The target is a DUF982 domain-containing protein from the bacterial family Phyllobacteriaceae. Its binding site combines helices bearing acidic and aromatic side chains with neighbouring strands, loops and the C-terminal tail.

Target sequence: MNPEAFSSPLFVKRAAYVVQEIAGLADAIDFLNDWPEDRRDMIHEAALRACYDAYDGRKPVSVARNAFFGFAKRVAILEDATSAMQWLAACKSGSGKVQL

The binder is a 123-residue nanobody that starts as: QVQLVESGGGMVQPGGSLRLSCAASGFTFSKSSMHWVRRAPGKGPEWVSTIFGFSGNTYYADSVKGRFTISRDNAKNTLYLQMNSLKPEDTALYYCAKLAIFLDGSYLDFAYWGQGTQVTVSS

Predicted structure:
């Protein structure tokens, strides 16, 4: 059991055809740290800070989830669970699409 | 400026082992997810493995599960791929990659990647 788990997962578009499940603090931090550096603004910074604060026990996980949700909504990457199944199936099958 | 330099390739017989390295610079390596991708003769690129930066979670293509292990040493800014029980079908040019997320309708097509290191598995 992951004590840093979100109450429910969030699903975000990682790429044009790829949706990623964000199930907890570690997933959110991974995603925020991979966000393009030239597109990081105050909303990104606030979400990342909230996630680290929750990881360190200084804030509830729900606060970090809400901050990440706000970031994802602002940059228009939220997806539903149906889209997330496509990403999970690709990962588990080992057949994820790569564009180089 | 992102730079990735792969090394450790070579010729081995089936059943052999190799360890690939990728020296990284120009970005905060410890926070970045990293990937291995390979290109076999006459084929397009194939994803091999991923390690996430913060979580450390690892993922593998079915064709390499149980045989390959991705790892990283953040103090040395180095990504590794331990390849065991090698098969002729593992023969390929192996690249490490750092992918960016783009939201403007483009594919994930700005992989930062090196020159590659050749792995040849033959009797």
């Amino acid at each position: 059991m992951n004590p840093e788990a979100f109450s429910s997962p969030l699903f975000v578009k990682r790429a044009a055809y790829v949706v990623q499940e964000i199930a907890g603090l570690a997933d959110a931090i991974d995603f925020l740290n991979d966000w393009p550096e030239d597109r990081r603004d105050m909303i990104h910074e606030a979400a990342l800070r909230a996630c680290y604060d929750a990881y360190d026990g200084r804030k509830p996980v729900s606060v970090a989830r809400n901050a990440f949700f706000g970031f994802a909504k602002r940059v228009a990457i939220l997806e539903d669970a149906t889209s997330a199944m496509q990403w999970l199936a690709a990962c588990k099958s080992g057949s994820g699409k790569v564009q180089l | 400026q992102v730079q990735l330099v792969e090394s450790g390739g070579g010729m081995v017989q089936p059943g052999g082992s190799l360890r690939l390295s990728c020296a990284a610079s120009g970005f905060t390596f410890s926070k970045s997810s990293m990937h291995w991708v390979r290109r076999a003769p006459g084929k397009g690129p194939e994803w091999v493995s991923t390690i996430f930066g913060f979580s450390g979670n690892t993922y593998y293509a079915d064709s390499v599960k149980g045989r390959f292990t991705i790892s990283r040493d953040n103090a040395k800014n180095t990504l590794y791929l331990q390849m065991n029980s090698l098969k002729p079908e593992d023969t390929a040019l192996y690249y490490c990659a750092k992918l960016a997320i783009f939201l403007d309708g483009s594919y994930l097509d700005f992989a930062y990647w090196g020159q590659g290191t050749q792995v040849t598995v033959s009797s």

All complexes here are models, and all binding outcomes are predictions, not measurements. Numbering is sequential along each chain and follows no antibody scheme.

Initially, the binder's CDR1 loop meets target N33 and D34, CDR2 surrounds target D30, and CDR3 reaches target R14, W35 and their neighbours.

## Variant 1

L99G+L103F+L108D changes CDR3, where L99 has no steady contact, L103 rests on target W35 and I77, and L108 grazes target A15 and Q99. Predicted binding goes up, making this the running best.

The binder shifts: F102 meets target R14, while I101 leaves target F31 and D34. Neither G99 nor F103 has a steady partner, but D108 brushes target R14, so charge attraction may contribute.

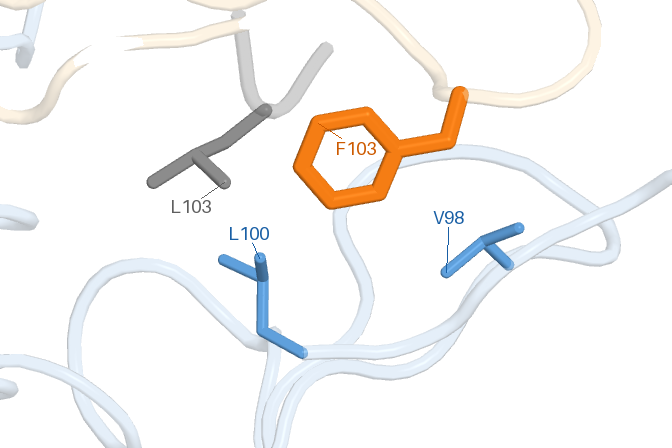
L103F near target V98 and L100, with the old binder laid onto the new pose (old side chain gray, new orange, target blue). These views use one predicted model apiece and draw its polar contacts as dashes; the text goes by what most predictions agree on, which may be fewer bonds.

## Variant 2

K31E+S55R replaces binder K31, which lies against target N33, and S55, which hydrogen-bonds to target D30. When the pair is introduced, the complex is predicted to be far weaker.

No reliable pose emerges. Arginine may be too large for serine's place beside target D30, though the charge reversal at binder position 31 could also matter.

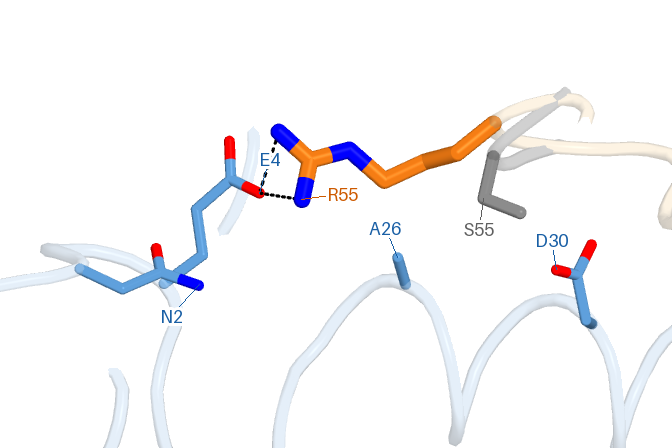
S55R with target N2, E4, A26 and D30.

## Variant 3

S55V+S106L changes the same D30-binding serine and binder S106, which has no steady contact. The binder bearing both is predicted to stick much worse than the running best.

Its placement is uncertain. Valine lacks a hydroxyl, so a lost hydrogen bond to target D30 is a plausible cost.

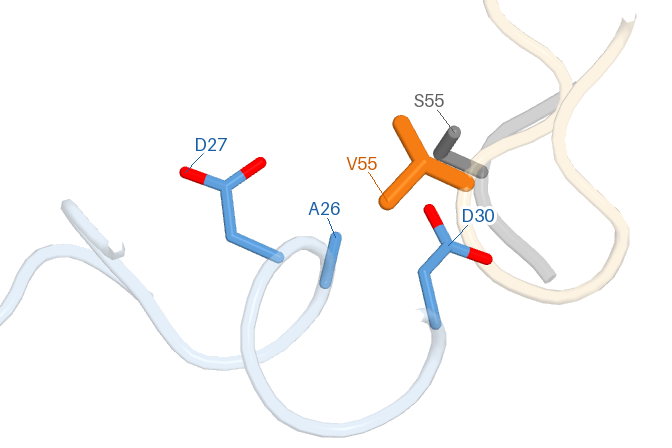
S55V laid onto the earlier pose, with target A26, D27 and D30.

## Variant 4

F103L+S106D restores binder L103 and adds an acid to CDR3; neither outgoing residue has a steady partner. This leaves the predicted hold far tighter, and the variant becomes the running best.

L103 makes no steady contact, and D106 only brushes target R39. In the shifted pose, however, binder S33 hydrogen-bonds to target R14 and framework W47 meets target V98, while F102 leaves R14. The benefit may come from reseating the binder, and neither mutation can be credited alone.

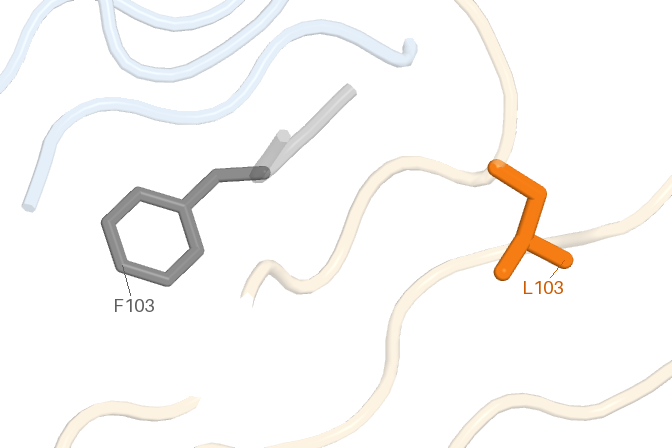
F103L, with the old binder laid onto the new pose.

## Variant 5

F52L+Y107P removes two binder rings: F52 in CDR2 contacts target Q20, D30 and L100, and Y107 in CDR3 contacts target K13. With these mutations, the binder is expected to grip far worse.

L52 keeps only target D30, P107 has no steady partner, and binder S33 loses its bond to target R14. Leucine probably covers too little surface, and proline may distort CDR3.

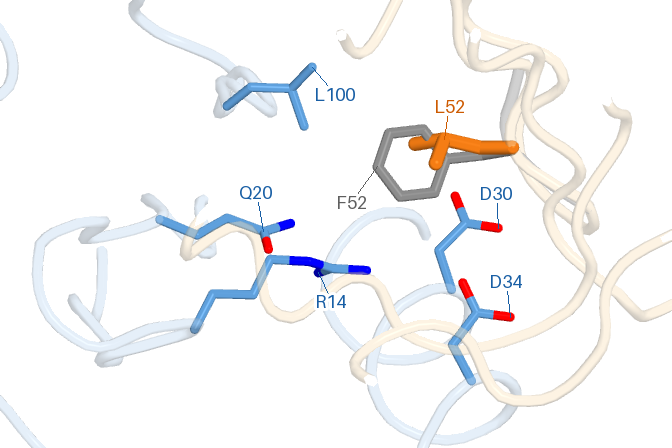
F52L with target R14, Q20, D30, D34 and L100.

## Variant 6

F52R+A100W replaces the same phenylalanine and binder A100, which grazes target R14. If both are built in, the target is predicted to find the binder a looser partner.

R52 forms a salt bridge with target D34, and W100 lies against target R14 and F31. But R52 also approaches the positive R14, which loses its bond to binder S33. Repulsion may outweigh the new contacts: a salt bridge must be judged with its neighbours.

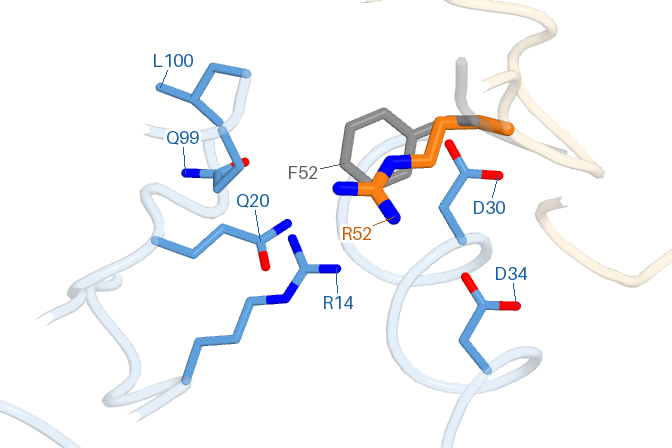
F52R with target R14, Q20, D30, D34 and L100.

## Variant 7

F54I+D104M alters binder F54, nestled among target A26, I29, Y52 and Y55, and binder D104, which skims target A16. Predicted binding falls sharply against the running best.

I54 keeps most of this helical patch but misses target Y52, and M104 merely brushes target V18. Binder S33 again loses target R14. The patch may need the reach of a flat ring.

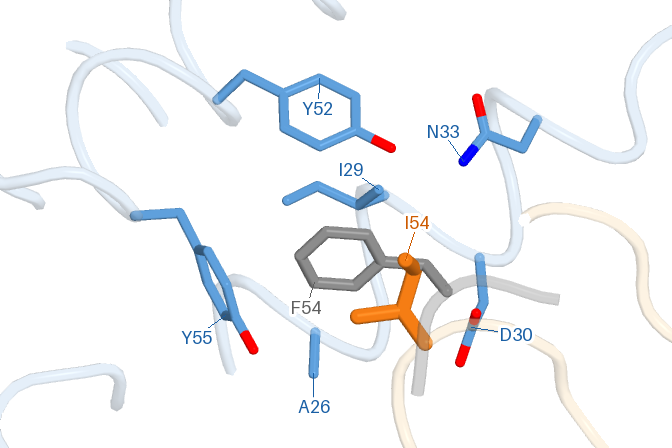
F54I among target A26, I29, D30, Y52 and Y55.

## Variant 8

S33Y+Y107Q replaces binder S33, which hydrogen-bonds to target R14 and D34, and Y107, which leans on target K13. When they are introduced, the modelled complex is much weaker.

There is no dependable pose to inspect. Tyrosine probably crowds a polar spot suited to serine, although losing Y107 may contribute.

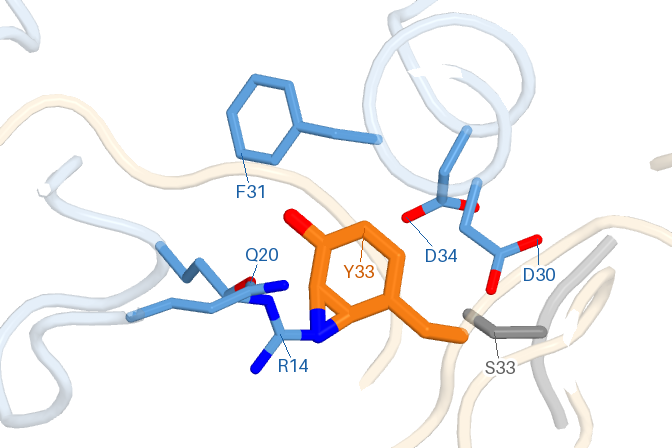
S33Y with target R14, Q20, D30, F31 and D34.

## Variant 9

F54Y+Y107P adds a hydroxyl to the binder ring in the helical patch and removes the ring touching target K13. This binder is expected to stick far worse than the running best.

It cannot be placed with confidence. Burying a hydroxyl could be costly, but Y107P also appears in variant 5 and could account for the drop.

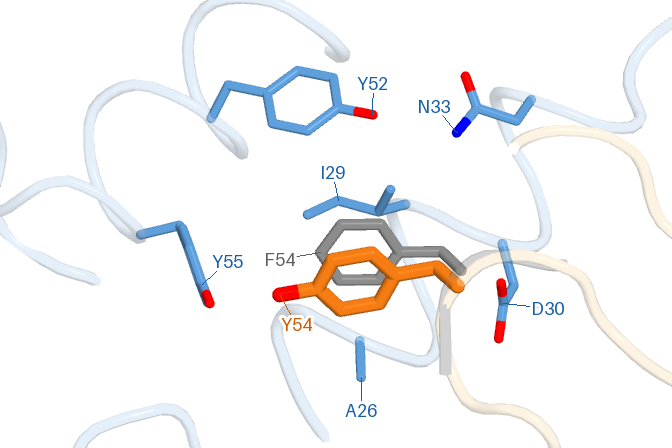
F54Y among target A26, I29, D30, Y52 and Y55.

## Variant 10

F52L+D104I revisits binder F52, against target Q20, D30 and L100, along with D104, lightly touching target A16. The pair leaves the computed hold far looser.

L52 again retains only target D30, I104 has no steady contact, and binder S33 loses target R14. The resemblance to variant 5 points toward F52L, though neither variant isolates it.

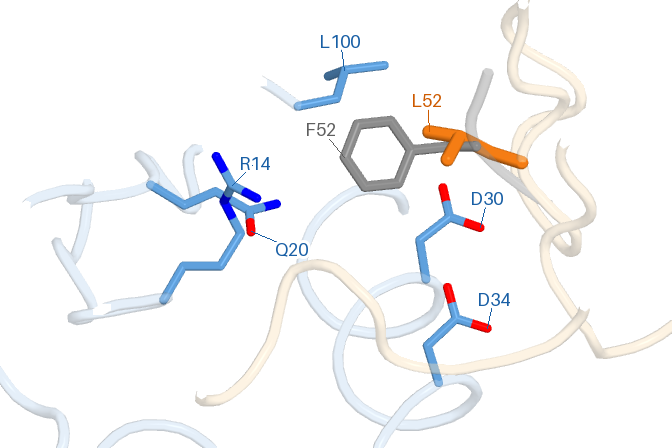
F52L beside target R14, Q20, D30, D34 and L100.

## Variant 11

K31Y+A100P changes binder K31, against target N33, and A100, at the edge of target R14. With both, the predicted grip is much worse.

Y31 only skims target N33 and D34, while P100 meets target P36. As the pose moves, binder S33 loses target R14 and F52 loses target Q20. A stiffer CDR3 or bulkier CDR1 may pull the interface out of alignment.

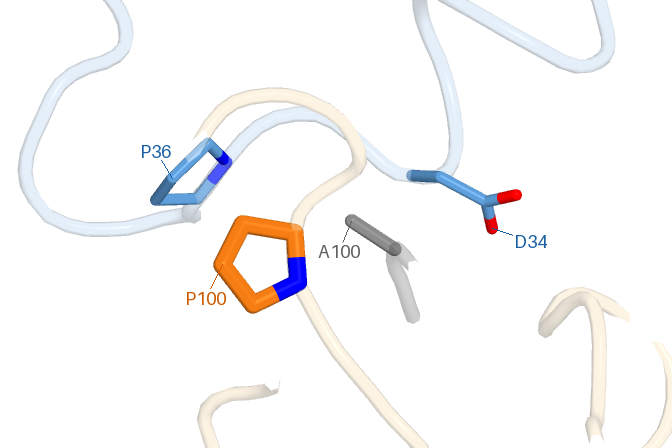
A100P near target D34 and P36, with the old binder laid onto the new pose.

## Variant 12

Y59W+F110R replaces binder Y59, resting on target L100, and F110, resting on target P36 and R39. If these are engineered in, the binder is expected to be a looser partner.

W59 has no steady contact, and R110 sits near the like-charged target R39. Lost packing and repulsion are both plausible causes.

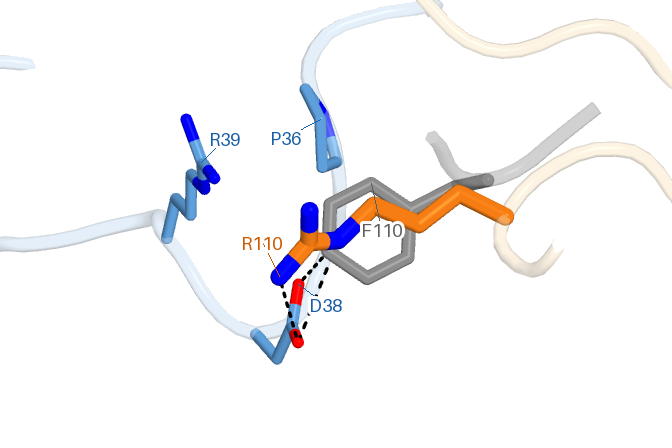
F110R with target P36, D38 and R39.

## Variant 13

S33D+F52H+A100Q changes the binder serine bonded to target R14 and D34, the ring over target Q20, D30 and L100, and the alanine grazing R14. Predicted binding drops steeply.

No trustworthy pose results. D33 might be repelled by target D30 and D34, but the three effects cannot be separated.

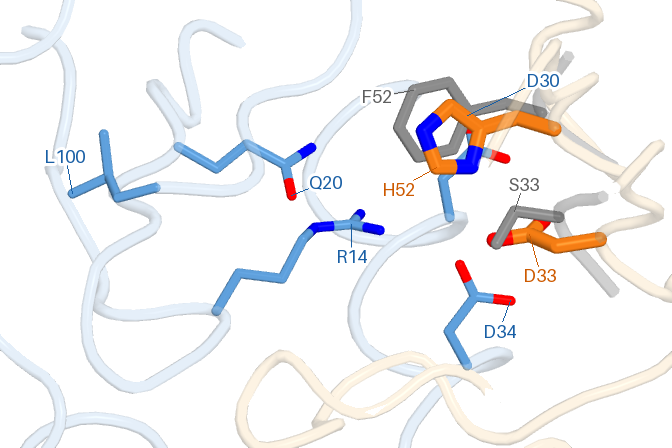
F52H and S33D with target R14, Q20, D30, D34 and L100.

## Variant 14

A100D+G105R puts two charges into CDR3, where A100 grazes target R14 and G105 has no steady partner. When they are introduced, the predicted complex is tighter, and this becomes the running best.

R105 and I101 gain backbone-to-backbone hydrogen bonds with target A16 and D34, respectively. Binder F52 meets target R14, and F102 meets target P36. D100 only brushes target D34 and P36, so the gain may reflect loop shape more than charge pairing.

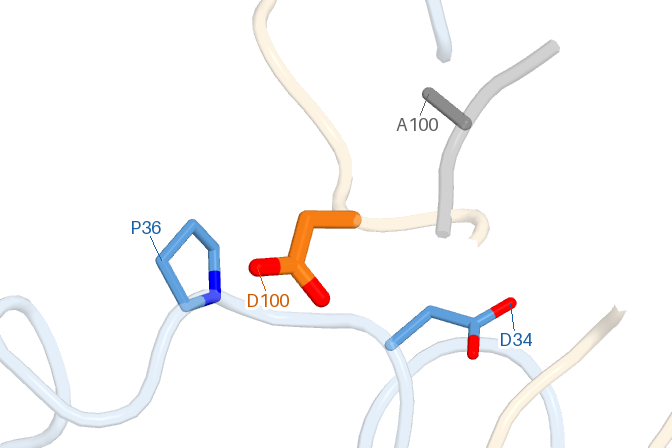
A100D near target D34 and P36, with the old binder laid onto the new pose.

## Variant 15

G99D+I101L+Y107E alters three CDR3 contacts. G99 bonds through its backbone to target R14; I101 lies against target R14, F31, D34 and W35; and Y107 now covers target V18, V98 and L100. The resulting binder is predicted to stick worse than the running best.

D99 forms a salt bridge with target R14 but approaches the acidic D34. L101 keeps the packing yet loses backbone bonds to target D34 and R39, and E107 has no steady contact. These costs apparently exceed the bridge's value.

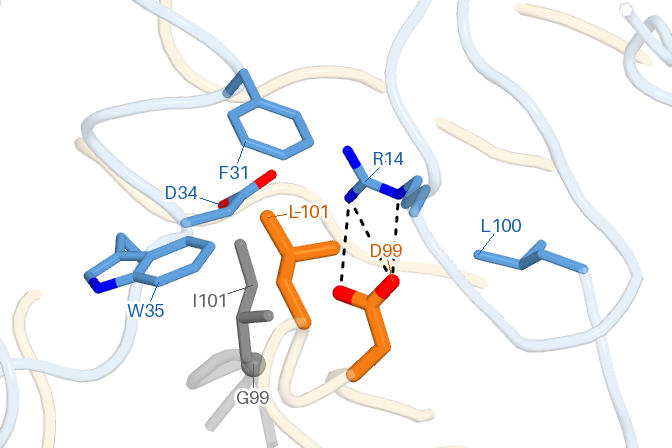
I101L and G99D with target R14, F31, D34, W35 and L100.

## Variant 16

F52S+S55R+I101G replaces binder F52, now on target R14, D30 and L100; S55, bonded to target D30; and I101, beside target F31 and W35. The trio leaves the modelled hold far looser.

S52 hydrogen-bonds to target D30 and R55 pairs with target E4, but G101 scarcely reaches target R14 and D34. The new polar contacts probably cannot replace so much hydrophobic packing.

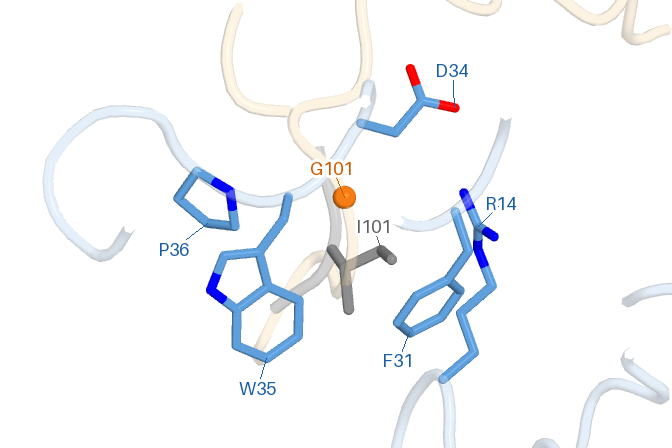
I101G with target R14, F31, D34, W35 and P36.

## Variant 17

G53H+F102K+L103S changes binder G53, skimming target D30; F102, on target P36; and L103, now against target K13, R14 and I77 and backbone-bonded to A16. With these, the binder is predicted to grip far worse.

H53 contacts target D30 and N33, but K102 and S103 have no steady partners, and binder K31, S33 and W47 lose contacts. Stripping hydrophobic groups from CDR3 is a likely cause, though histidine may also crowd CDR2.

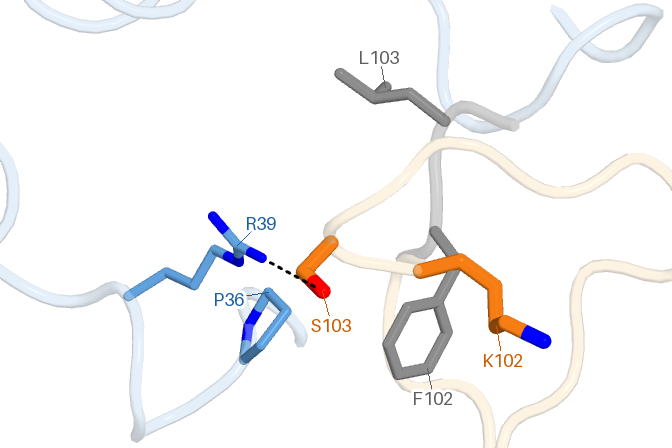
L103S and F102K near target P36 and R39, with the old binder laid onto the new pose.

## What the target wants

The best design overall is variant 14, carrying L99G+A100D+G105R+S106D+L108D relative to the start. Its predicted binding is far better than the start's, with moderate confidence in the modelled interface.

Final sequence: QVQLVESGGGMVQPGGSLRLSCAASGFTFSKSSMHWVRRAPGKGPEWVSTIFGFSGNTYYADSVKGRFTISRDNAKNTLYLQMNSLKPEDTALYYCAKGDIFLDRDYDDFAYWGQGTQVTVSS

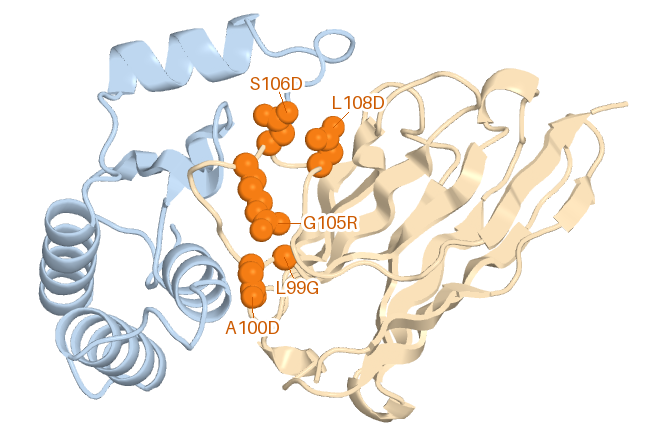
The final complex, with the target pale blue, the binder pale orange and side chains that differ from the start as orange spheres.

Because mutations come in groups, individual preferences remain inferences. The predictions favor small hydrogen-bonding serines at binder positions 33 and 55, the first facing target R14 and D34, the second target D30. They favor phenylalanine at 52, spanning target R14, D30 and L100, and at 54, filling the helical patch. In CDR3 they favor hydrophobic I101, F102 and L103 and aromatic Y107, in a loop whose backbone can bond to target A16 and D34. Binder W47 and Y59 support the target's tail.

The predictions disfavor enlarging those serines, shrinking the hydrophobic anchors, and proline at binder position 100 or 107. Added charges fare best at lightly contacting CDR3 positions and poorly at the centre of the interface, where target R14 and D34 lie so close that attracting one risks repelling the other.